Shaping a minibinder against cytochrome b-c1 complex subunit 6

The starting design is a 94-residue minibinder that lays its third and fourth helices against a mostly helical surface of its target, an arthropod cytochrome b-c1 complex subunit 6. Every complex here is modelled and every outcome predicted, with nothing measured.

Target: MSESNNVVAENEEPQQEEEEQELVDPLESLKENCGNSKECIEYKERLAQCNDRVNSRSKTTETCQEELSDYLHCIDHCVAPKILKYLK

Starting design: SEERLKALREIKVLVEEFSKIADKIAEGDKEALEKGKNIVKKIAKLGPNGLPLRLMAYAMEQAFRLLKAGDEEEDKEIANPIIEAVLEAIEENQ

In silico complex, binder last:
């Protein structure tokens, strides 16, 4: 019987609720959510694949600057309309 | 606070100046690019710790990056509403 794992896992998160609300930066959360969005997820995966390739090699001149720039540009497009709601 | 209101008034002037040169920034005018860069830096320095002013500064940085990329009407269509929303938010916070 392994049912107790489900109950314990869900009940052990309440200690951070109050601090997360006060410590959570909506701007940083918005950037993170956009980075994982449907619009940007392929750019994130392309960047991750590039990082894996470069990191697996001990000798390479390849960098992931173009993949990073593309990903950051996508994040800007995603954040822009959403930040408007927080400004109002 | 009195300092926050002073910062908002100064940010308003800076955003209004940015709005006047936004089209030239999008066209790649080098003088406008330099002036826009400096305006955004000043806005970032005027915001004390606080979510509204930090959001305004970040929004203006985004508007500048979108205009500078020069990627057609789509980037301008995203940047211009951001500039207007910052101006509206300044009025709401005064």
């Amino acid at each position: 019987m392994s049912e107790s794992n489900n109950v314990v896992a869900e009940n052990e998160e309440p200690q951070q609720e109050e601090e997360e609300q006060e410590l959570v930066d909506p701007l940083e959360s918005l950037k993170e959510n956009c980075g994982n969005s449907k619009e940007c997820i392929e750019y994130k995966e392309r960047l991750a694949q590039c990082n894996d390739r470069v990191n697996s090699r001990s000798k390479t001149t390849e960098t992931c600057q173009e993949e990073l720039s593309d990903y950051l540009h996508c994040i800007d497009h995603c954040v822009a309309p959403k930040i408007l709601k927080y400004l109002k | 606070s009195e300092e926050r209101l002073k910062a908002l008034r100064e940010i308003k002037v800076l955003v209004e100046e940015f709005s006047k040169i936004a089209d030239k920034i999008a066209e790649g005018d080098k003088e406008a690019l330099e002036k826009g860069k400096n305006i955004v830096k000043k806005i970032a320095k005027l915001g004390p710790n606080g979510l509204p002013l930090r959001l305004m500064a970040y929004a203006m940085e985004q508007a500048f990056r979108l205009l500078k990329a020069g990627d057609e009407e789509e980037d301008k269509e995203i940047a211009n509403p951001i500039i207007e929303a910052v101006l509206e938010a300044i009025e709401e916070n005064q």

On binder helix 3, Leu51, Leu55 and Tyr58 cover a largely nonpolar patch around the target's Pro26, Leu27 and Ile83, while Arg54 and Arg65 form salt bridges with target Asp25 and Asp76. Helix 4 reaches from target His77 to Leu87. Each candidate makes swaps in the running best, initially this design, and they carry forward only if the candidate outperforms it.

What does L55I+I78L do? It outperforms the start in silico and becomes the running best. Ile55 trades target Leu27 for Leu87, Leu78 adds target Ala80 alongside His77, and binder Val86 also meets target Leu87. Reshaped nonpolar side chains probably fit better here, though neither swap can take the credit alone.

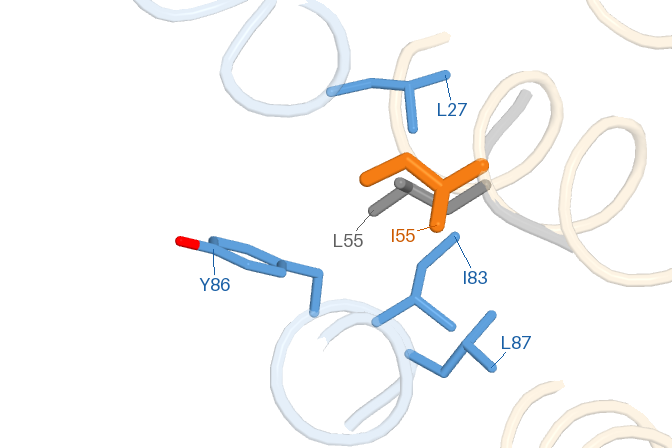
L55I, with the old side chain gray, the new one orange, and target Leu27, Ile83, Tyr86 and Leu87 blue. These views use one predicted model apiece and draw its polar contacts as dashes; the description keeps to bonds found in a majority of the models.

How does L51I+M56F fare? It underperforms in silico. Leu51 rests on target Pro26, whereas Ile51 only grazes the residues just before it. Phe56 meets target Leu87 as the methionine did. Contact with target Tyr86 and a hydrogen bond to Asp76 also go, suggesting that helix 3 sits less well.

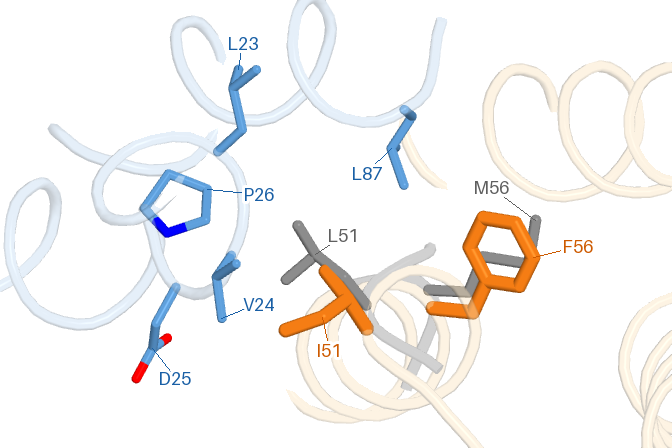
L51I+M56F near target Leu23, Val24, Asp25, Pro26 and Leu87.

What comes of Y58E+E72T? In silico, the pair underperforms the running best. Glu58 forms a salt bridge with target Lys31, but positions 58 and 55 both lose target Ile83. Loop residue 72 gives up only glancing contacts. The new charge pair may not repay the loss of the aromatic ring.

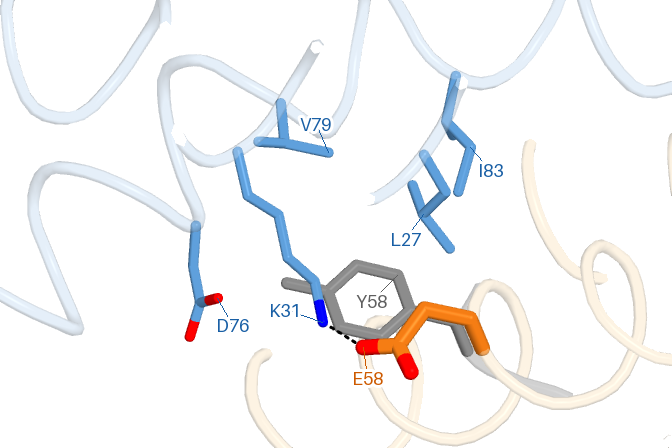
Y58E among target Leu27, Lys31 and Ile83.

And E74Y+D75V? This candidate underperforms by a wide margin in silico. Beforehand, Glu74 lies against target His77, and Asp75 hydrogen-bonds to target His73 and His77. Afterward the binder cannot be placed reliably, so there are no new contacts to read. Losing polar partners for the histidines is a plausible cause.

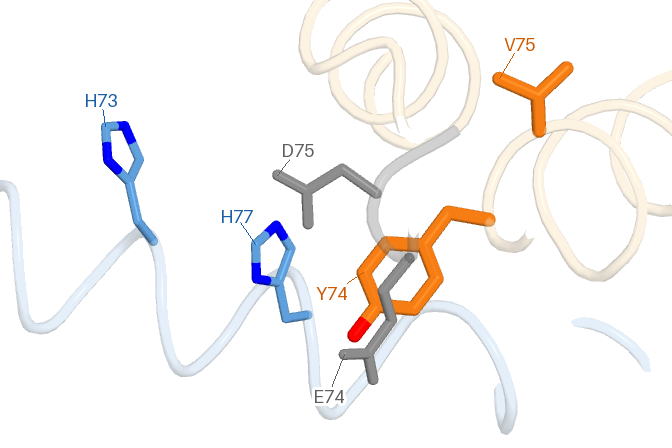
The E74Y+D75V site beside target His73 and His77.

Where does Q62V+P81E+I82L land? It outperforms in silico and takes over as the running best. Val62 gives up glutamine's hydrogen bonds to target Asp76 and its reach to Val79 and Ala80, but still touches the aspartate. Glu81 stays marginal, and Leu82 keeps target Ala80. These contacts do not explain the gain.

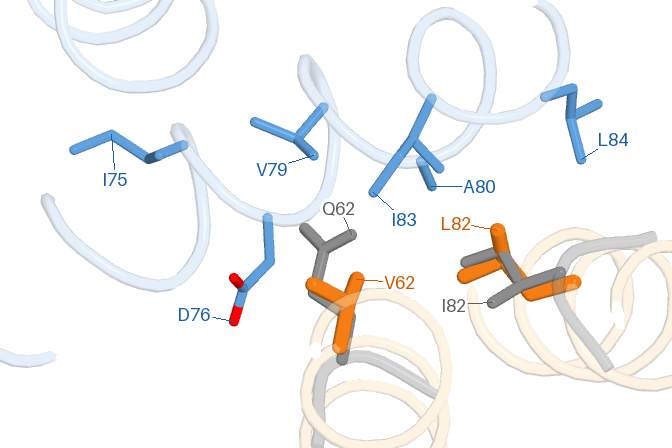
Q62V+I82L around target Asp76, Val79, Ala80 and Leu84.

What happens with L66N+E74Y? The result underperforms in silico. Leu66 sits against target Asp76, which Asn66 only brushes, and Tyr74 stays on target His77 without glutamate's hydrogen bond. Either loss could matter. Since this tyrosine-bearing candidate still docks, the earlier collapse may owe more to D75V, although the backgrounds differ.

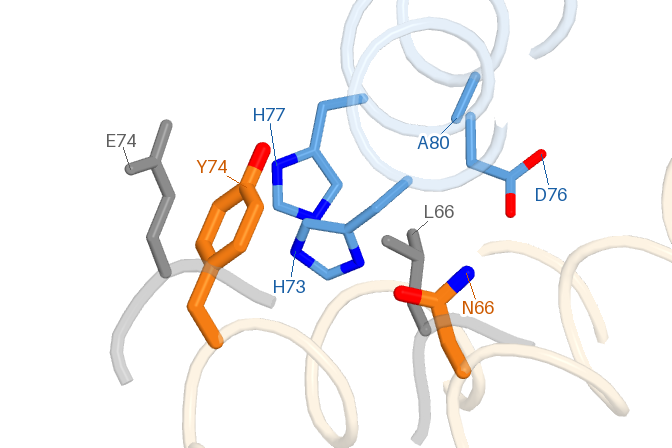
L66N+E74Y facing target His73, Asp76 and His77.

How about I55E+L66I? It ties with the running best in silico and is set aside. Glu55 holds target Leu27 and Tyr86 but loses Ile83 and Leu87, binder Leu51 leaves target Pro26, and Ile66 stays on target Asp76. Why these losses cost so little is unclear.

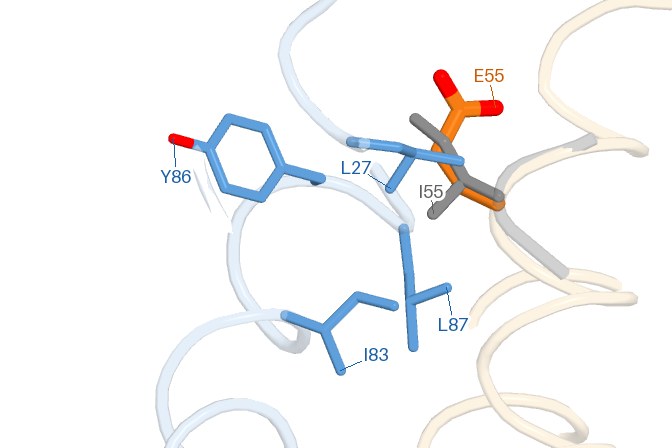
I55E amid target Leu27, Ile83, Tyr86 and Leu87.

What does E72I+E74Q bring? Performance in silico is about level. Position 72 has no lasting target contact either way, and Gln74 hydrogen-bonds to target His77 just as glutamate does. That contact appears to need no negative charge.

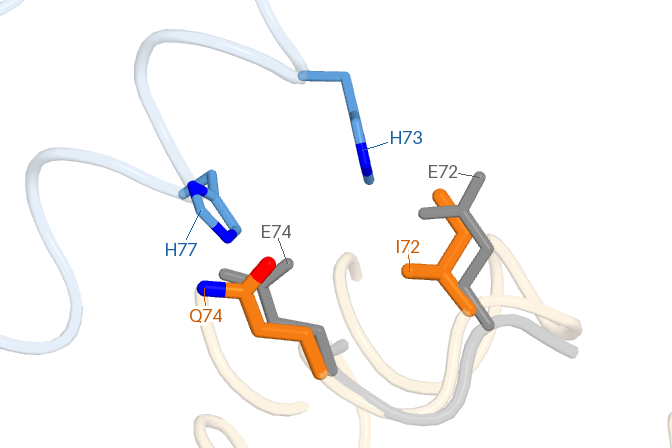
E72I+E74Q near target His73 and His77.

How does N38E+L66F compare? It matches the running best in silico. Position 38, on helix 2, is outside the interface. Phe66 spreads beyond target Asp76 onto His73, His77 and Ala80, but binder Leu78 loses that alanine, so gain and loss may cancel.

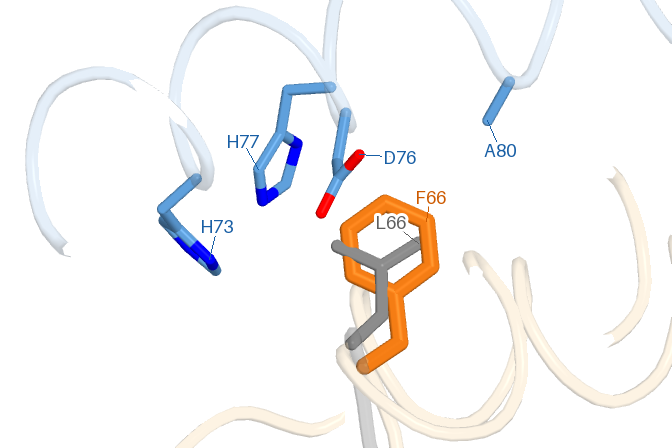
L66F with target His73, Asp76, His77 and Ala80.

What follows from P52L+L82I? This candidate outperforms in silico, making it the running best. Leu52 skims target Tyr86, the restored Ile82 keeps target Ala80, and binder Val62 now reaches that alanine too. Replacing proline may let helix 3 settle differently, but the two swaps are not tested separately.

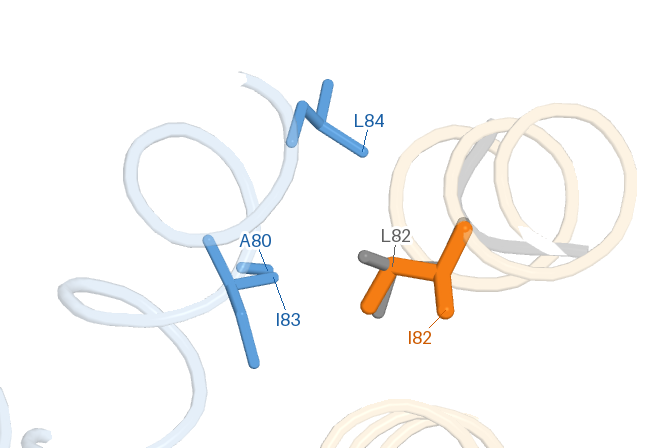
L82I beside target Ala80, Ile83 and Leu84.

And A69M+I82L+A89S? It comes out about even in silico. Ser89 adds a hydrogen bond to the backbone of target Leu87, Met69 remains peripheral, and Leu82 keeps target Ala80. Helix 3 gains a contact with target Leu87 but sheds others with Leu27, Ala80 and Ile83, perhaps offsetting the additions.

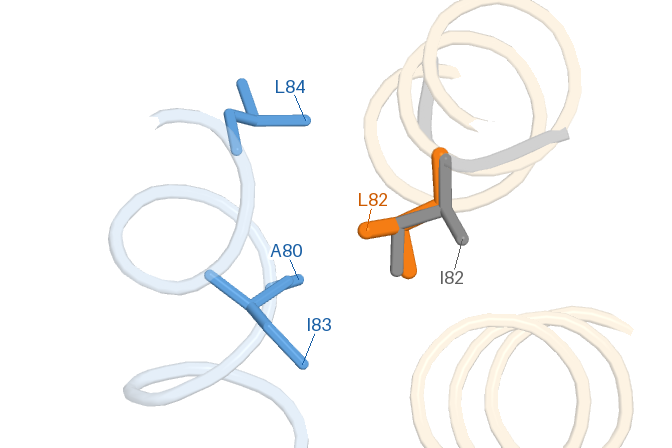
I82L beside target Ala80, Ile83 and Leu84.

Where does K41R+L66F stand? It underperforms the running best in silico. Position 41 stays clear of the target. Phe66 again broadens its footprint, but binder Ile55, Val62 and Arg65 lose packing against target Leu27, Ala80 and Asp76, respectively. In both phenylalanine candidates, the ring seems to gain contacts at other residues' expense.

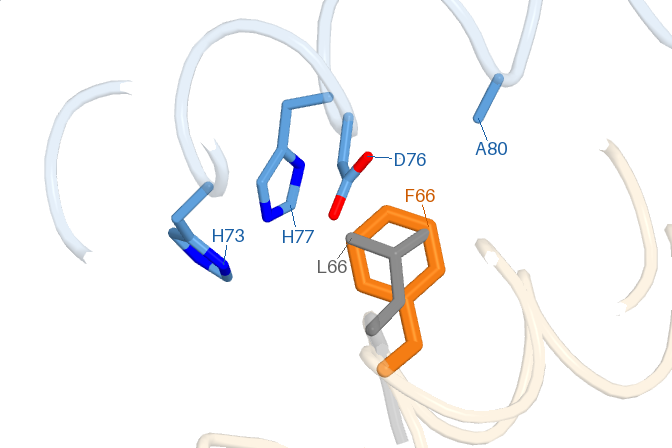
L66F among target His73, Asp76, His77 and Ala80.

What is the effect of R65E+D75Q? In silico, it underperforms. Glu65 replaces the salt bridge to target Asp76 with a close approach of two negative charges, which probably repel. Gln75 preserves the hydrogen bond to target His73 and touches His77, but binder Glu74 loses the latter histidine and Leu66 leaves target Asp76.

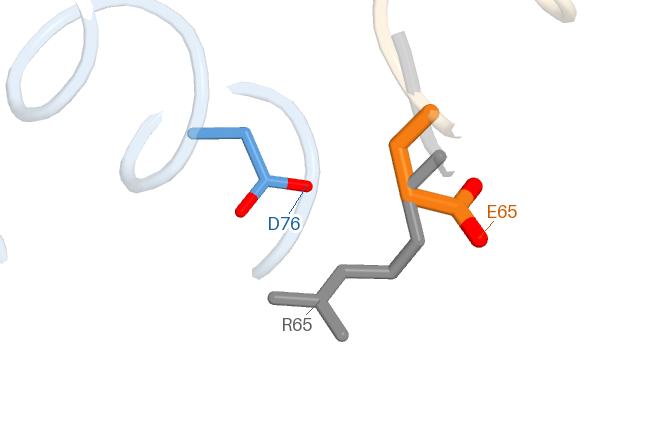
R65E opposite target Asp76.

How does R54K+I55L+M56I do? The trio underperforms in silico. Lys54 keeps the positive charge yet barely reaches target Asp25 and Leu27, losing arginine's salt bridge. Leu55 lets go of target Leu27 and Ile83, while position 56 stays marginal. Reach and branching appear to matter even among chemically similar side chains.

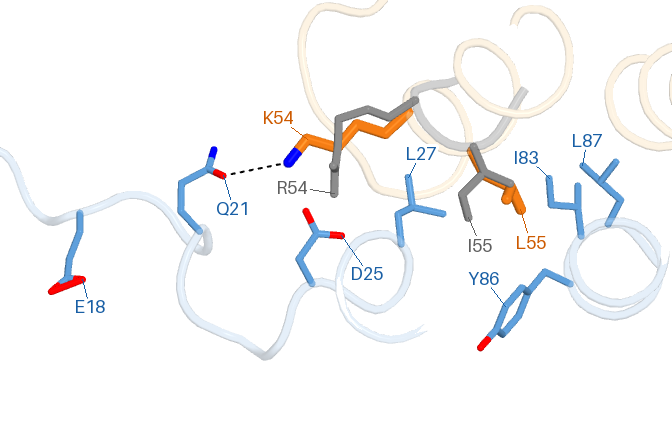
R54K+I55L near target Asp25, Leu27, Ile83, Tyr86 and Leu87.

What about L78R+I82N? It draws level in silico, leaving the running best in place. Arg78 retains leucine's contacts with target His77, Ala80 and Pro81 and adds hydrogen bonding to the histidine, while Asn82 still meets target Ala80. The cost of shielding polar groups from water may offset the new bonding.

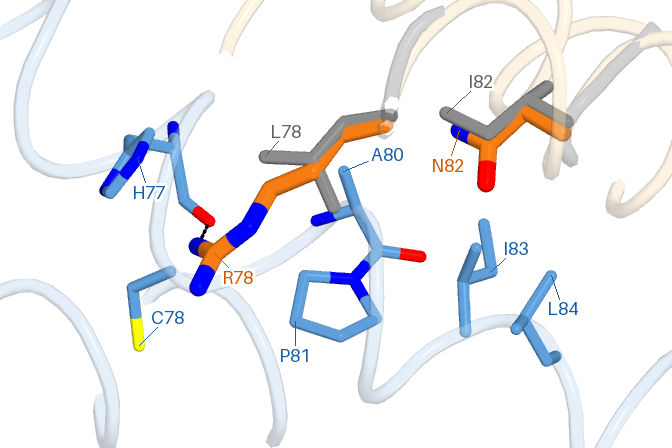
L78R+I82N against target His77, Ala80 and Pro81.

How does R9K+P48N+L78Q turn out? Little changes in silico. Positions 9 and 48 lie off the interface. Gln78 keeps only target Ala80, and binder Asp75 picks up a hydrogen bond to target His77 as Glu74 drops it, which may compensate.

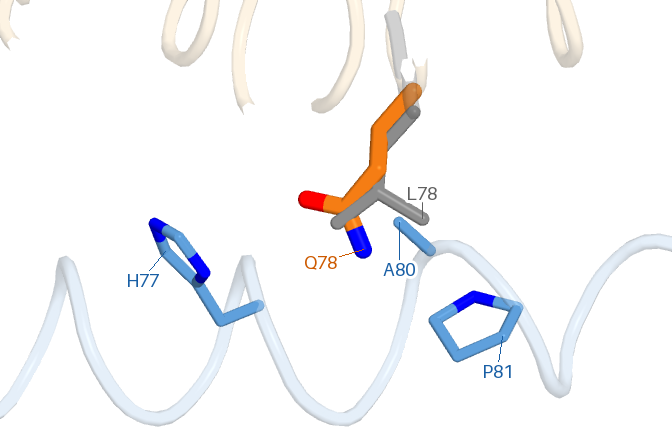
L78Q with target His77, Ala80 and Pro81.

What does R54N+Y58E+L66M yield? The combination underperforms in silico. The short Asn54 loses the salt bridge to target Asp25, and Glu58 again pairs with target Lys31 while releasing Ile83. Met66 shifts from target Asp76 to His77 and Ala80. The losses at 54 and 58 echo earlier setbacks and are the likelier causes.

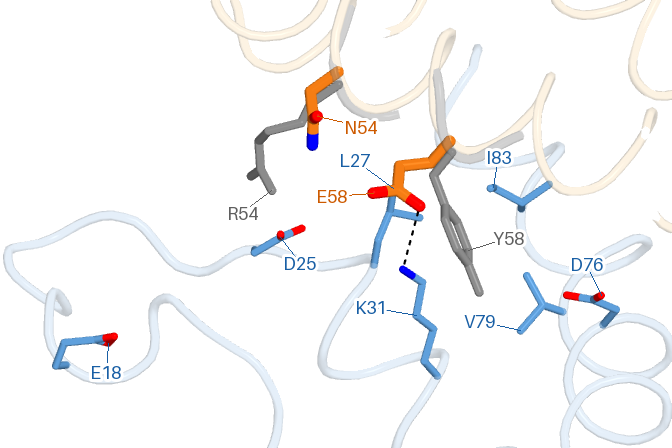
R54N+Y58E around target Asp25, Leu27, Lys31 and Ile83.

The overall best is the candidate produced by P52L+L82I. It differs from the start by P52L+L55I+Q62V+I78L+P81E, with position 82 back at isoleucine. It far outperforms the start in silico, and its interface is predicted with confidence.

Final design: SEERLKALREIKVLVEEFSKIADKIAEGDKEALEKGKNIVKKIAKLGPNGLLLRIMAYAMEVAFRLLKAGDEEEDKELANEIIEAVLEAIEENQ

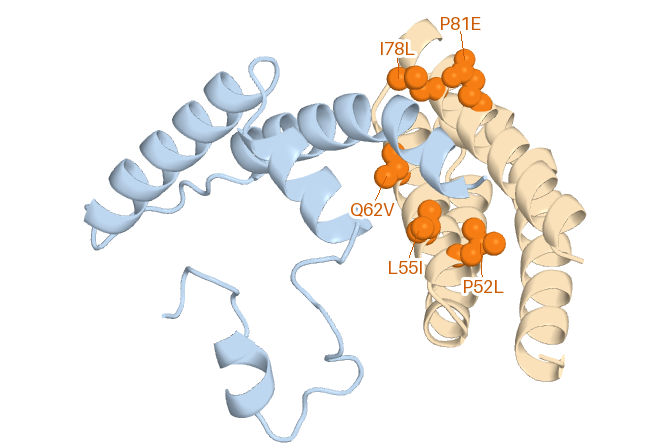
The final complex, with the target pale blue, the binder pale orange, and side chains that differ from the start as orange spheres.

The predictions favor a nonpolar center on helix 3 flanked by positive charges. Ile55 and Tyr58 together cover the target's Leu27, Ile83, Tyr86 and Leu87, with Leu51 on target Pro26. Arg54 and Arg65 pair with target Asp25 and Asp76, and aliphatic Val62 and Leu66 sit beside the latter.

On helix 4, they favor hydrogen-bonding side chains at 74 and 75 for the target's histidines, Leu78 and Ile82 over target Ala80, and Val86 and Ala89 against target Leu87. Positions 78 and 82 also tolerate polar replacements. Since every swap comes in company, the cautions are inferences: avoid acids at 58 and 65, shorter side chains at 54, asparagine or a bulky ring at 66, and hydrophobic residues at 74 and 75 together.